The target is an anti-sigma factor antagonist from Hyphomicrobiales, or possibly one domain of it.

Target sequence: MNISEVRRADRLIVGPVGRLDSATAPILDRHLSALIQRGDTRLVLDLTGVDYISSTGLSVFLAAAKKIKLVAGGQLALAGLNSRIRLVFEMSGFLRLFPVFATVDEAVAQP

The starting design, an 87-residue minibinder: SDEEAKRRFLKFKQFVKDVKEFLDKNPDAPVEEARDFILNLIEEIVPELFEGWDKKEVTYLATNLVGFLRVEVAEEKAEKKERGENN

In silico complex, binder last:
Amino acid sequence: MNISEVRRADRLIVGPVGRLDSATAPILDRHLSALIQRGDTRLVLDLTGVDYISSTGLSVFLAAAKKIKLVAGGQLALAGLNSRIRLVFEMSGFLRLFPVFATVDEAVAQP
Amino acid sequence: SDEEAKRRFLKFKQFVKDVKEFLDKNPDAPVEEARDFILNLIEEIVPELFEGWDKKEVTYLATNLVGFLRVEVAEEKAEKKERGENN
């Protein structure tokens, strides 16, 4: 799994590419944990490059949300969900747990 | 640590597996019964993953996971049937 990083304003845009399942979720989890540990706590997950998420892959978002909740001023937003990925979030109940935006530009525009 | 993160992920994988097994064996269980099974498993297997979440958020998630995981179970069965694993 390839994971891009792009800094935009006071946000770090993290873009995983491919599938999120039991094999790849630990890779993204380790990446996000390292970013949060070093002080990058205003994060946007750009899911444009994600074409599949399994139930076991969803755990990475819960772990990231927990870490962000423990940091003052921490923010985690999601962007670029295609219709299939958005449906996964709707059916799993995750859509109500995270700020979700159609585009990275919209997510970064938030205060 | 890496080892703690790996353990949490393996516990979540086991949690999903156990819920799917319950749902597969109990296809007619009411949503409330399946939700309560999930809530009990959360406390048993992955309580640390939901630390800091309020009870309404966790209950909402558990309720939605019933339907979501039932769909995954059905899809997995259909995939096996297409490969000729009819049983």

The site on the target was mostly helical, with a hydrophobic patch around Leu58, Leu62, Met91 and Phe94, small polar residues such as Ser55, Thr56 and Ser59, and a basic edge at Lys66, Lys67 and Lys69. The binder covered it with helix 1, helix 3 and the loop preceding helix 3. All structures and binding effects here were computed, not measured. Each step mutated the template, meaning the best design up to that point.

## Step 1: L69Q

The binder's Leu69, in helix 3, only grazed target Ser55. L69Q was predicted to diminish binding greatly, and the starting design remained the template. No reliable complex emerged. With so little target contact, the leucine may have mattered chiefly for the binder's own fold.

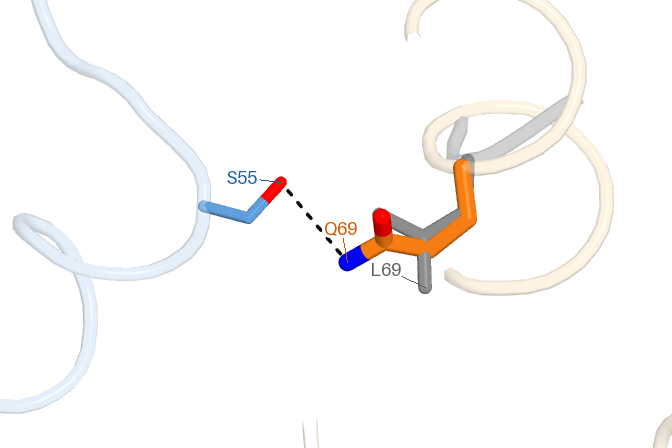
L69Q beside target Ser55, with the old side chain in gray, the new one in orange and target residues in blue. Only one of the repeated predictions is pictured each time, with dashes for its possible hydrogen bonds; the discussion ignores those that don't recur across predictions.

## Step 2: E51D and N64M

E51D shortened a loop glutamate that formed a salt bridge with target Lys66, while N64M replaced a helix 3 asparagine lying against target Ser92 and Gly93. The pair was predicted to be harmful and was dropped. The binder could not be placed with confidence; a weakened salt bridge or crowding by methionine could have been responsible.

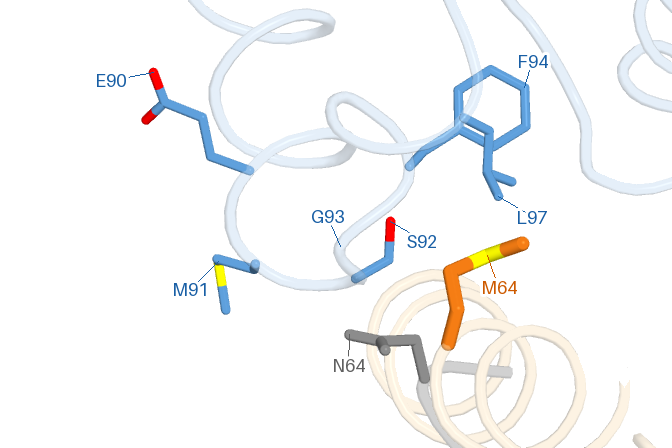
N64M near target Ser92, Gly93 and Phe94.

## Step 3: F9Y and V71R

Phe9 in helix 1 touched target Ala25, Pro26 and Ser59, and Val71 in helix 3 met target Met91. F9Y with V71R gave a poorer predicted binder, which was not kept. Its placement was uncertain. Both mutations brought polar groups to largely nonpolar contacts, so either might have carried the cost.

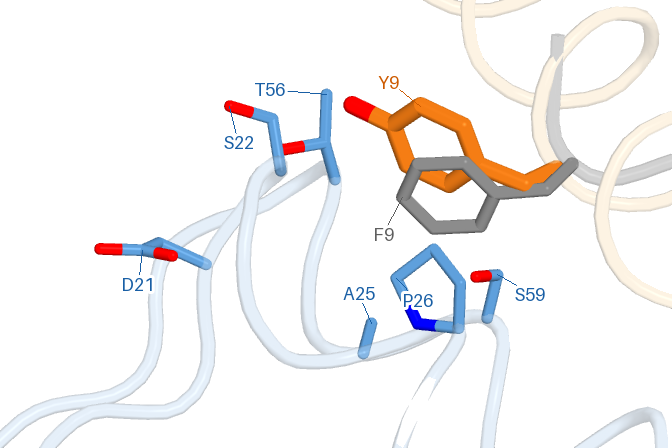
F9Y near target Ala25, Pro26 and Ser59.

## Step 4: F12W

Phe12 in helix 1 rested on target Thr56, Ser59 and Leu62. F12W was predicted to boost binding greatly, and this variant became the template. Tryptophan retained those contacts and added a hydrogen bond to the backbone of target Ser55, a residue that binder Val16 now also touched. The indole probably suited this partly polar surface by combining a broad ring with an NH donor.

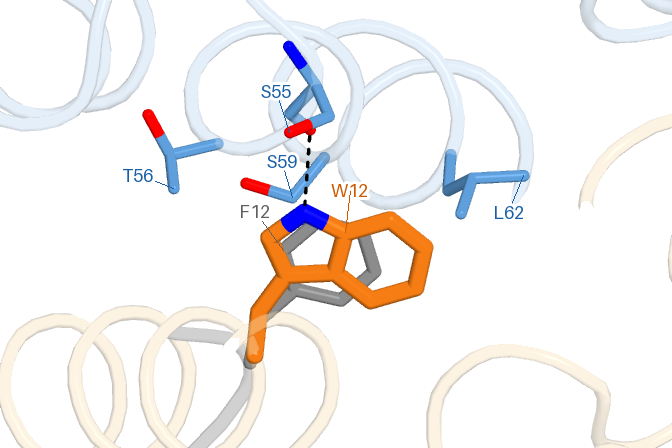
F12W among target Ser55, Thr56, Ser59 and Leu62.

## Step 5: W12H and L69S

W12H replaced the tryptophan bonded to target Ser55, and L69S replaced the leucine that skimmed the same serine. The variant was predicted to bind far worse and was set aside. There was no dependable binding geometry. Histidine offers less surface, and serine again made position 69 polar, but their effects could not be separated.

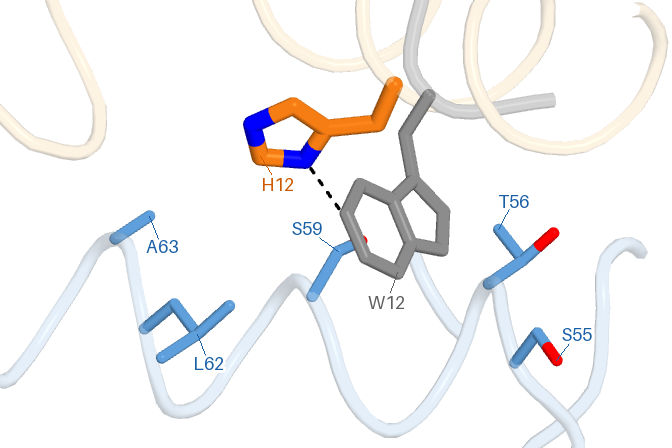
W12H among target Ser55, Thr56, Ser59 and Leu62.

## Step 6: R8Y and E72D

Arg8 in helix 1 paired with target Asp29 and touched Ala63, though it lay near the target's like-charged Lys67. Glu72 in helix 3 hydrogen-bonded to both backbone and side chain of target Ser55. Together, R8Y and E72D were predicted to be damaging, leaving the template unchanged. Tyr8 traded the salt bridge for a hydrogen bond to target Lys66, and Asp72 lost the backbone bond, presumably for lack of reach. Either loss could have mattered.

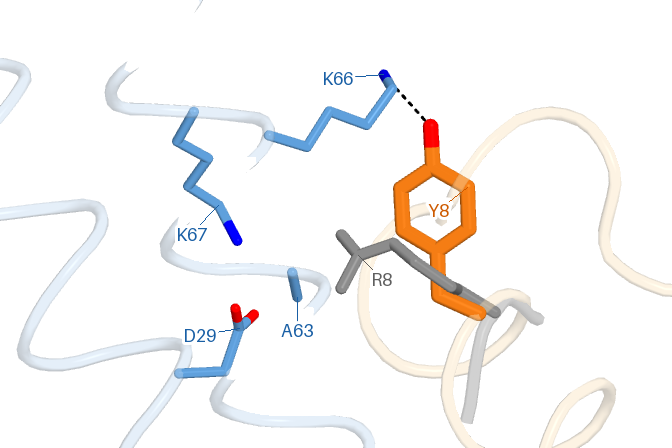
R8Y near target Asp29, Ala63, Lys66 and Lys67.

## Step 7: F50I

Phe50 in the binder's loop leaned on target Leu62. F50I was predicted to diminish binding and was discarded. Isoleucine made no consistent target contact, suggesting that a shorter, branched hydrophobe could not span the gap.

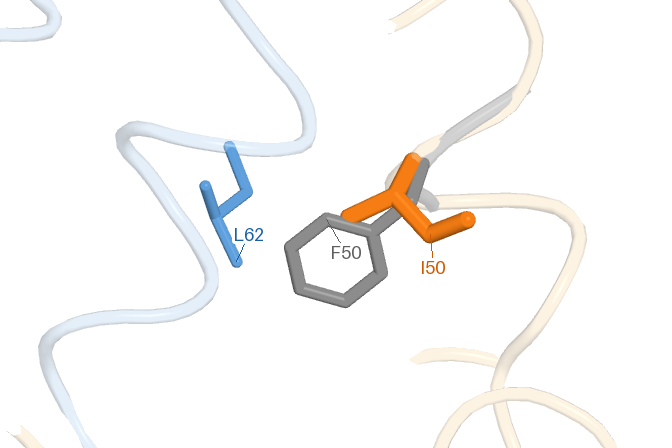
F50I beside target Leu62.

## Step 8: E75P

Glu75 in helix 3 had no lasting contact with the target. E75P produced a much poorer predicted binder and was not retained. Proline made no steady contact either, but binder Phe9 lost target Asp29 and Ser59, and binder Phe68 lost target Leu58, while other contacts formed. Lacking a backbone NH, proline probably distorted the helix and shifted the interface.

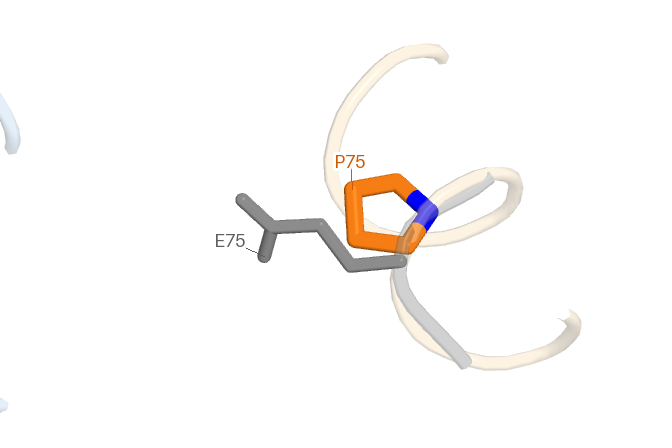
E75P, with no target residue close enough to be drawn.

## Step 9: E72H

E72H replaced the glutamate that held target Ser55 by its backbone and hydroxyl. It was predicted to be very harmful, so Glu72 stayed. No trustworthy complex was obtained, but histidine probably could not reproduce the carboxylate's hydrogen bonds.

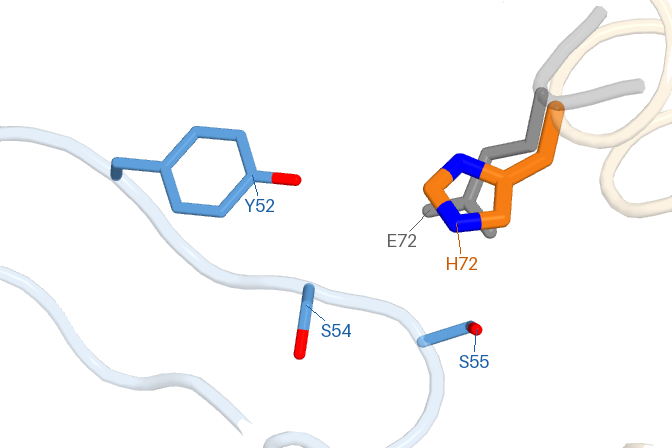
E72H near target Tyr52, Ser54 and Ser55.

## Step 10: F50W

F50W enlarged the binder's loop aromatic that met target Leu62. This design was predicted to bind far worse and was rejected. Trp50 still touched Leu62, and contacts were even gained elsewhere, so the contacts did not explain the result. Perhaps the larger ring strained the loop.

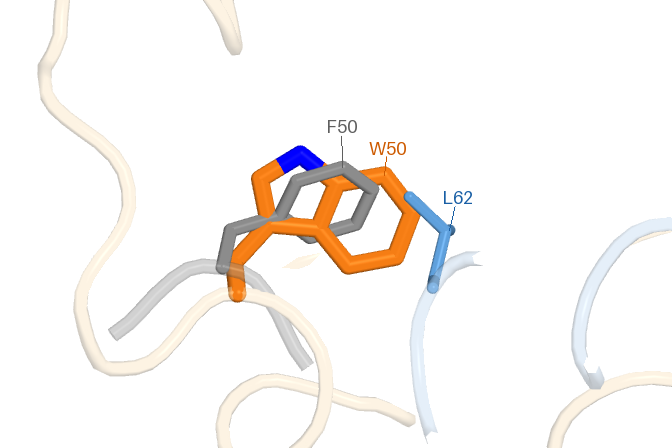
F50W beside target Leu62.

## Step 11: W53F

Trp53, in the same loop, lay against target Leu62 and Leu97. W53F was predicted to be advantageous and joined F12W in the template. Phenylalanine kept both partners and also reached target Ala65, Lys66 and Lys69. The smaller ring seemingly settled closer to the target helix, where lysines can offer nonpolar surface along their stems.

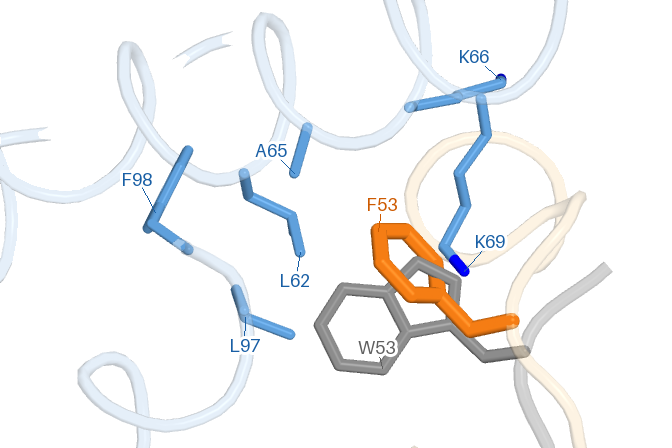
W53F among target Leu62, Ala65, Lys66, Lys69 and Leu97.

## Step 12: V19I and N64S

Val19 in helix 1 made no regular target contact, whereas binder Asn64 met target Ser92 and Gly93. V19I with N64S was predicted to be tolerated, without a clear gain, and neither was carried forward. Ile19 stayed off the interface and Ser64 kept only Ser92, suggesting that its Gly93 contact was dispensable.

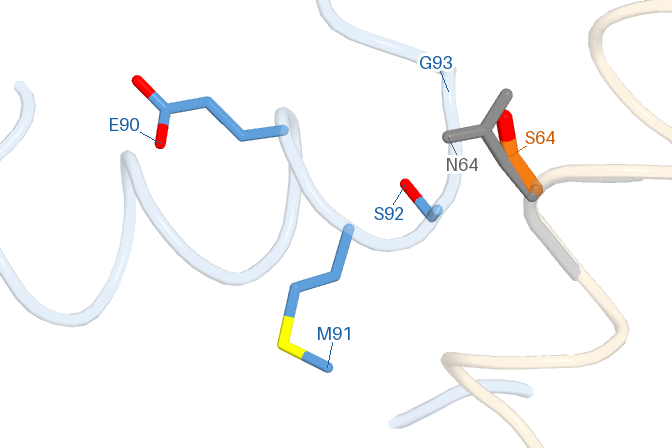
N64S near target Glu90, Met91, Ser92 and Gly93.

## Step 13: V16A

Val16 in helix 1 sat against target Ser55 and Thr56. V16A was predicted to diminish binding sharply and was dropped. Alanine merely brushed Ser55, and binder Trp12 gained packing there while losing target Leu62. Valine probably both filled space and positioned the neighboring indole.

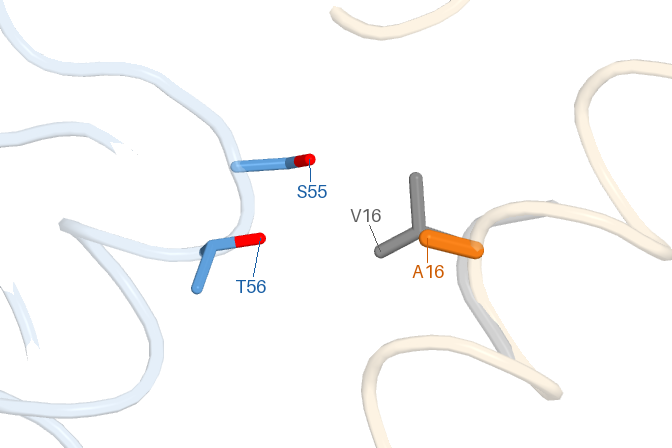
V16A beside target Ser55 and Thr56.

## Step 14: R8Y and Y60N

R8Y replaced the arginine paired with target Asp29, and Y60N replaced a helix 3 ring covering target Gly93 and Arg96. The result was a poorer predicted binder, and the template stood. Tyr8 again bonded to target Lys66, while Asn60 scarcely reached Arg96. Both R8Y variants lost the salt bridge, a plausible cost, but neither isolated that mutation.

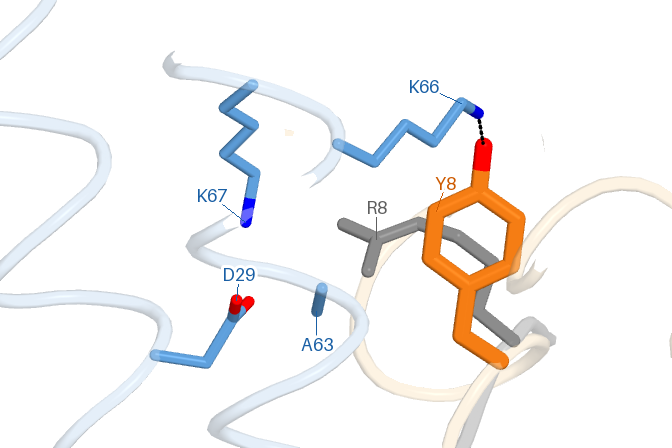
R8Y with target Asp29, Ala63, Lys66 and Lys67.

## Step 15: F68Y

Phe68 in helix 3 nestled among target Ser55, Leu58, Val88, Met91 and Ser92. F68Y was predicted to be damaging and was not adopted. Tyrosine lost Leu58, and binder Glu72 lost its bond to the Ser55 backbone. The added hydroxyl probably fitted this largely nonpolar pocket poorly.

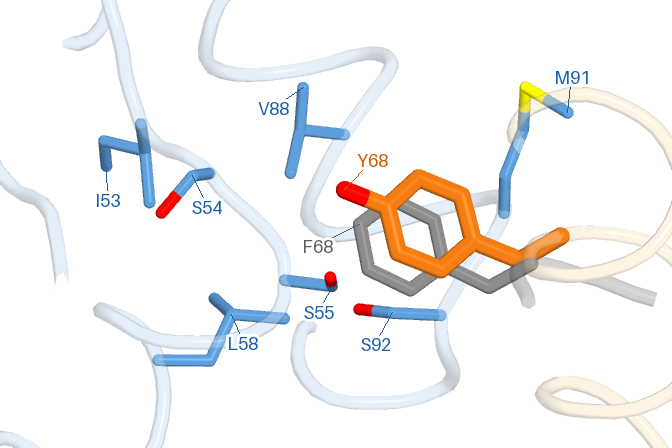
F68Y among target Ser55, Leu58, Val88, Met91 and Ser92.

## Step 16: K6R and N64S

K6R altered a helix 1 lysine with no stable target contact, and N64S again shortened the asparagine beside target Ser92 and Gly93. The pair was predicted to be harmless but no clear improvement, so the template was unchanged. Arg6 found no partner, and Ser64 touched only Ser92, again suggesting that a small polar residue sufficed.

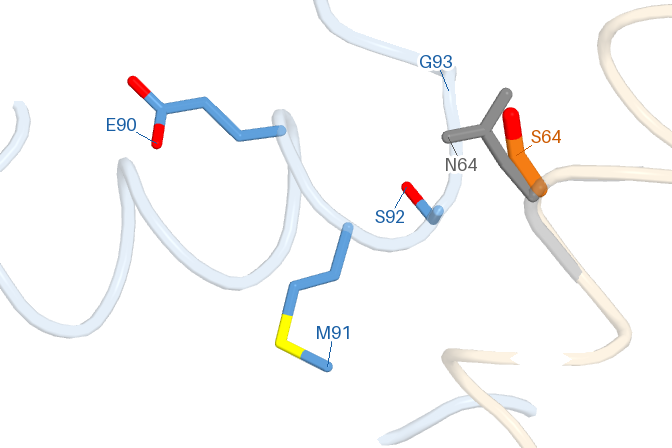
N64S alongside target Glu90, Met91, Ser92 and Gly93.

## Step 17: W12Q

Binder Trp12 bonded to the target's Ser55 backbone and, in this template, covered its Thr56, Ser59, Leu62 and Phe94. With W12Q the design was predicted to bind far worse, so tryptophan remained. Glutamine made only a hydrogen bond to target Ser59. A donor without the aromatic surface was apparently insufficient.

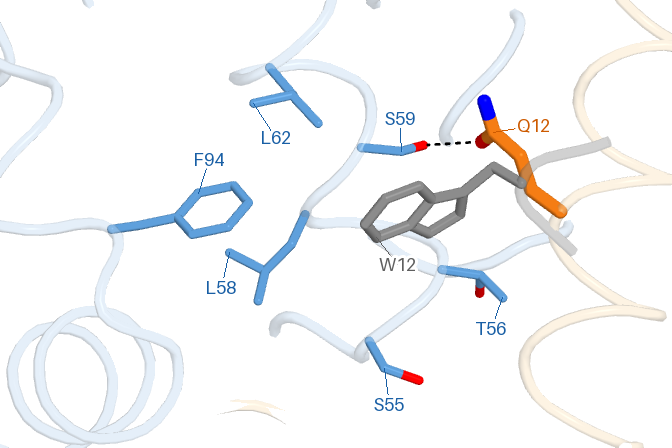
W12Q among target Ser55, Thr56, Ser59, Leu62 and Phe94.

## Step 18: V16I and L49D

Binder Val16 contacted target Ser55 and Thr56, while Leu49 in the loop only skimmed target Leu62 and Lys66. V16I with L49D was predicted to be helpful, and both entered the template. Each new residue kept the same contacts, leaving the gain unexplained. Isoleucine may have filled space better, or aspartate may have complemented the basic edge; neither was tested alone.

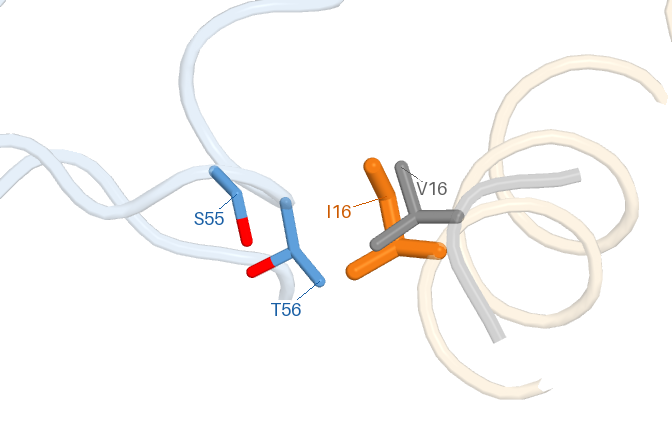
V16I beside target Ser55 and Thr56.

## What the predictions favor

The best design carried F12W, V16I, L49D and W53F, and was predicted to bind far better than the start.

Its sequence: SDEEAKRRFLKWKQFIKDVKEFLDKNPDAPVEEARDFILNLIEEIVPEDFEGFDKKEVTYLATNLVGFLRVEVAEEKAEKKERGENN

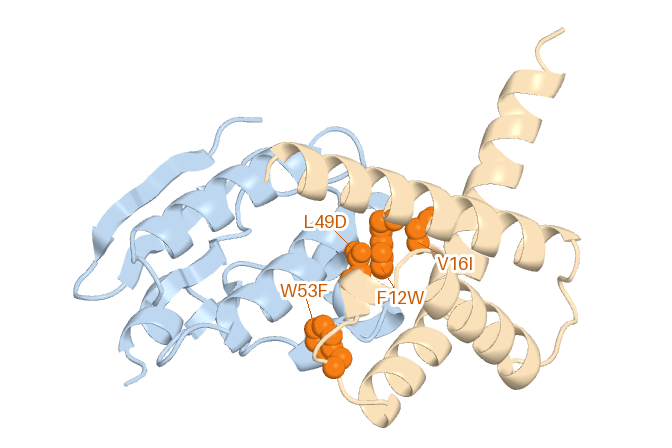
The final complex, with the target in pale blue, the binder in pale orange and side chains that differ from the start as orange spheres.

Around the target's Ser55 and Thr56, the predictions favor tryptophan at binder position 12 for packing and a backbone hydrogen bond, valine or isoleucine at 16, and glutamate at 72. On the hydrophobic patch they favor phenylalanine at 50, 53 and 68, where larger rings fared worse. Binder Arg8, Phe9, Glu51, Tyr60 and Val71 seem worth keeping, although they were changed only in pairs. Position 64 appears to accept asparagine or serine, and 49 an aspartate.

The predictions argue against shrinking the side chains at 12, 16 or 50, putting histidine at 72, or adding a hydroxyl at 68. They also disfavor a polar residue at 69 and proline at 75, positions that make little or no target contact but probably keep helix 3 in shape.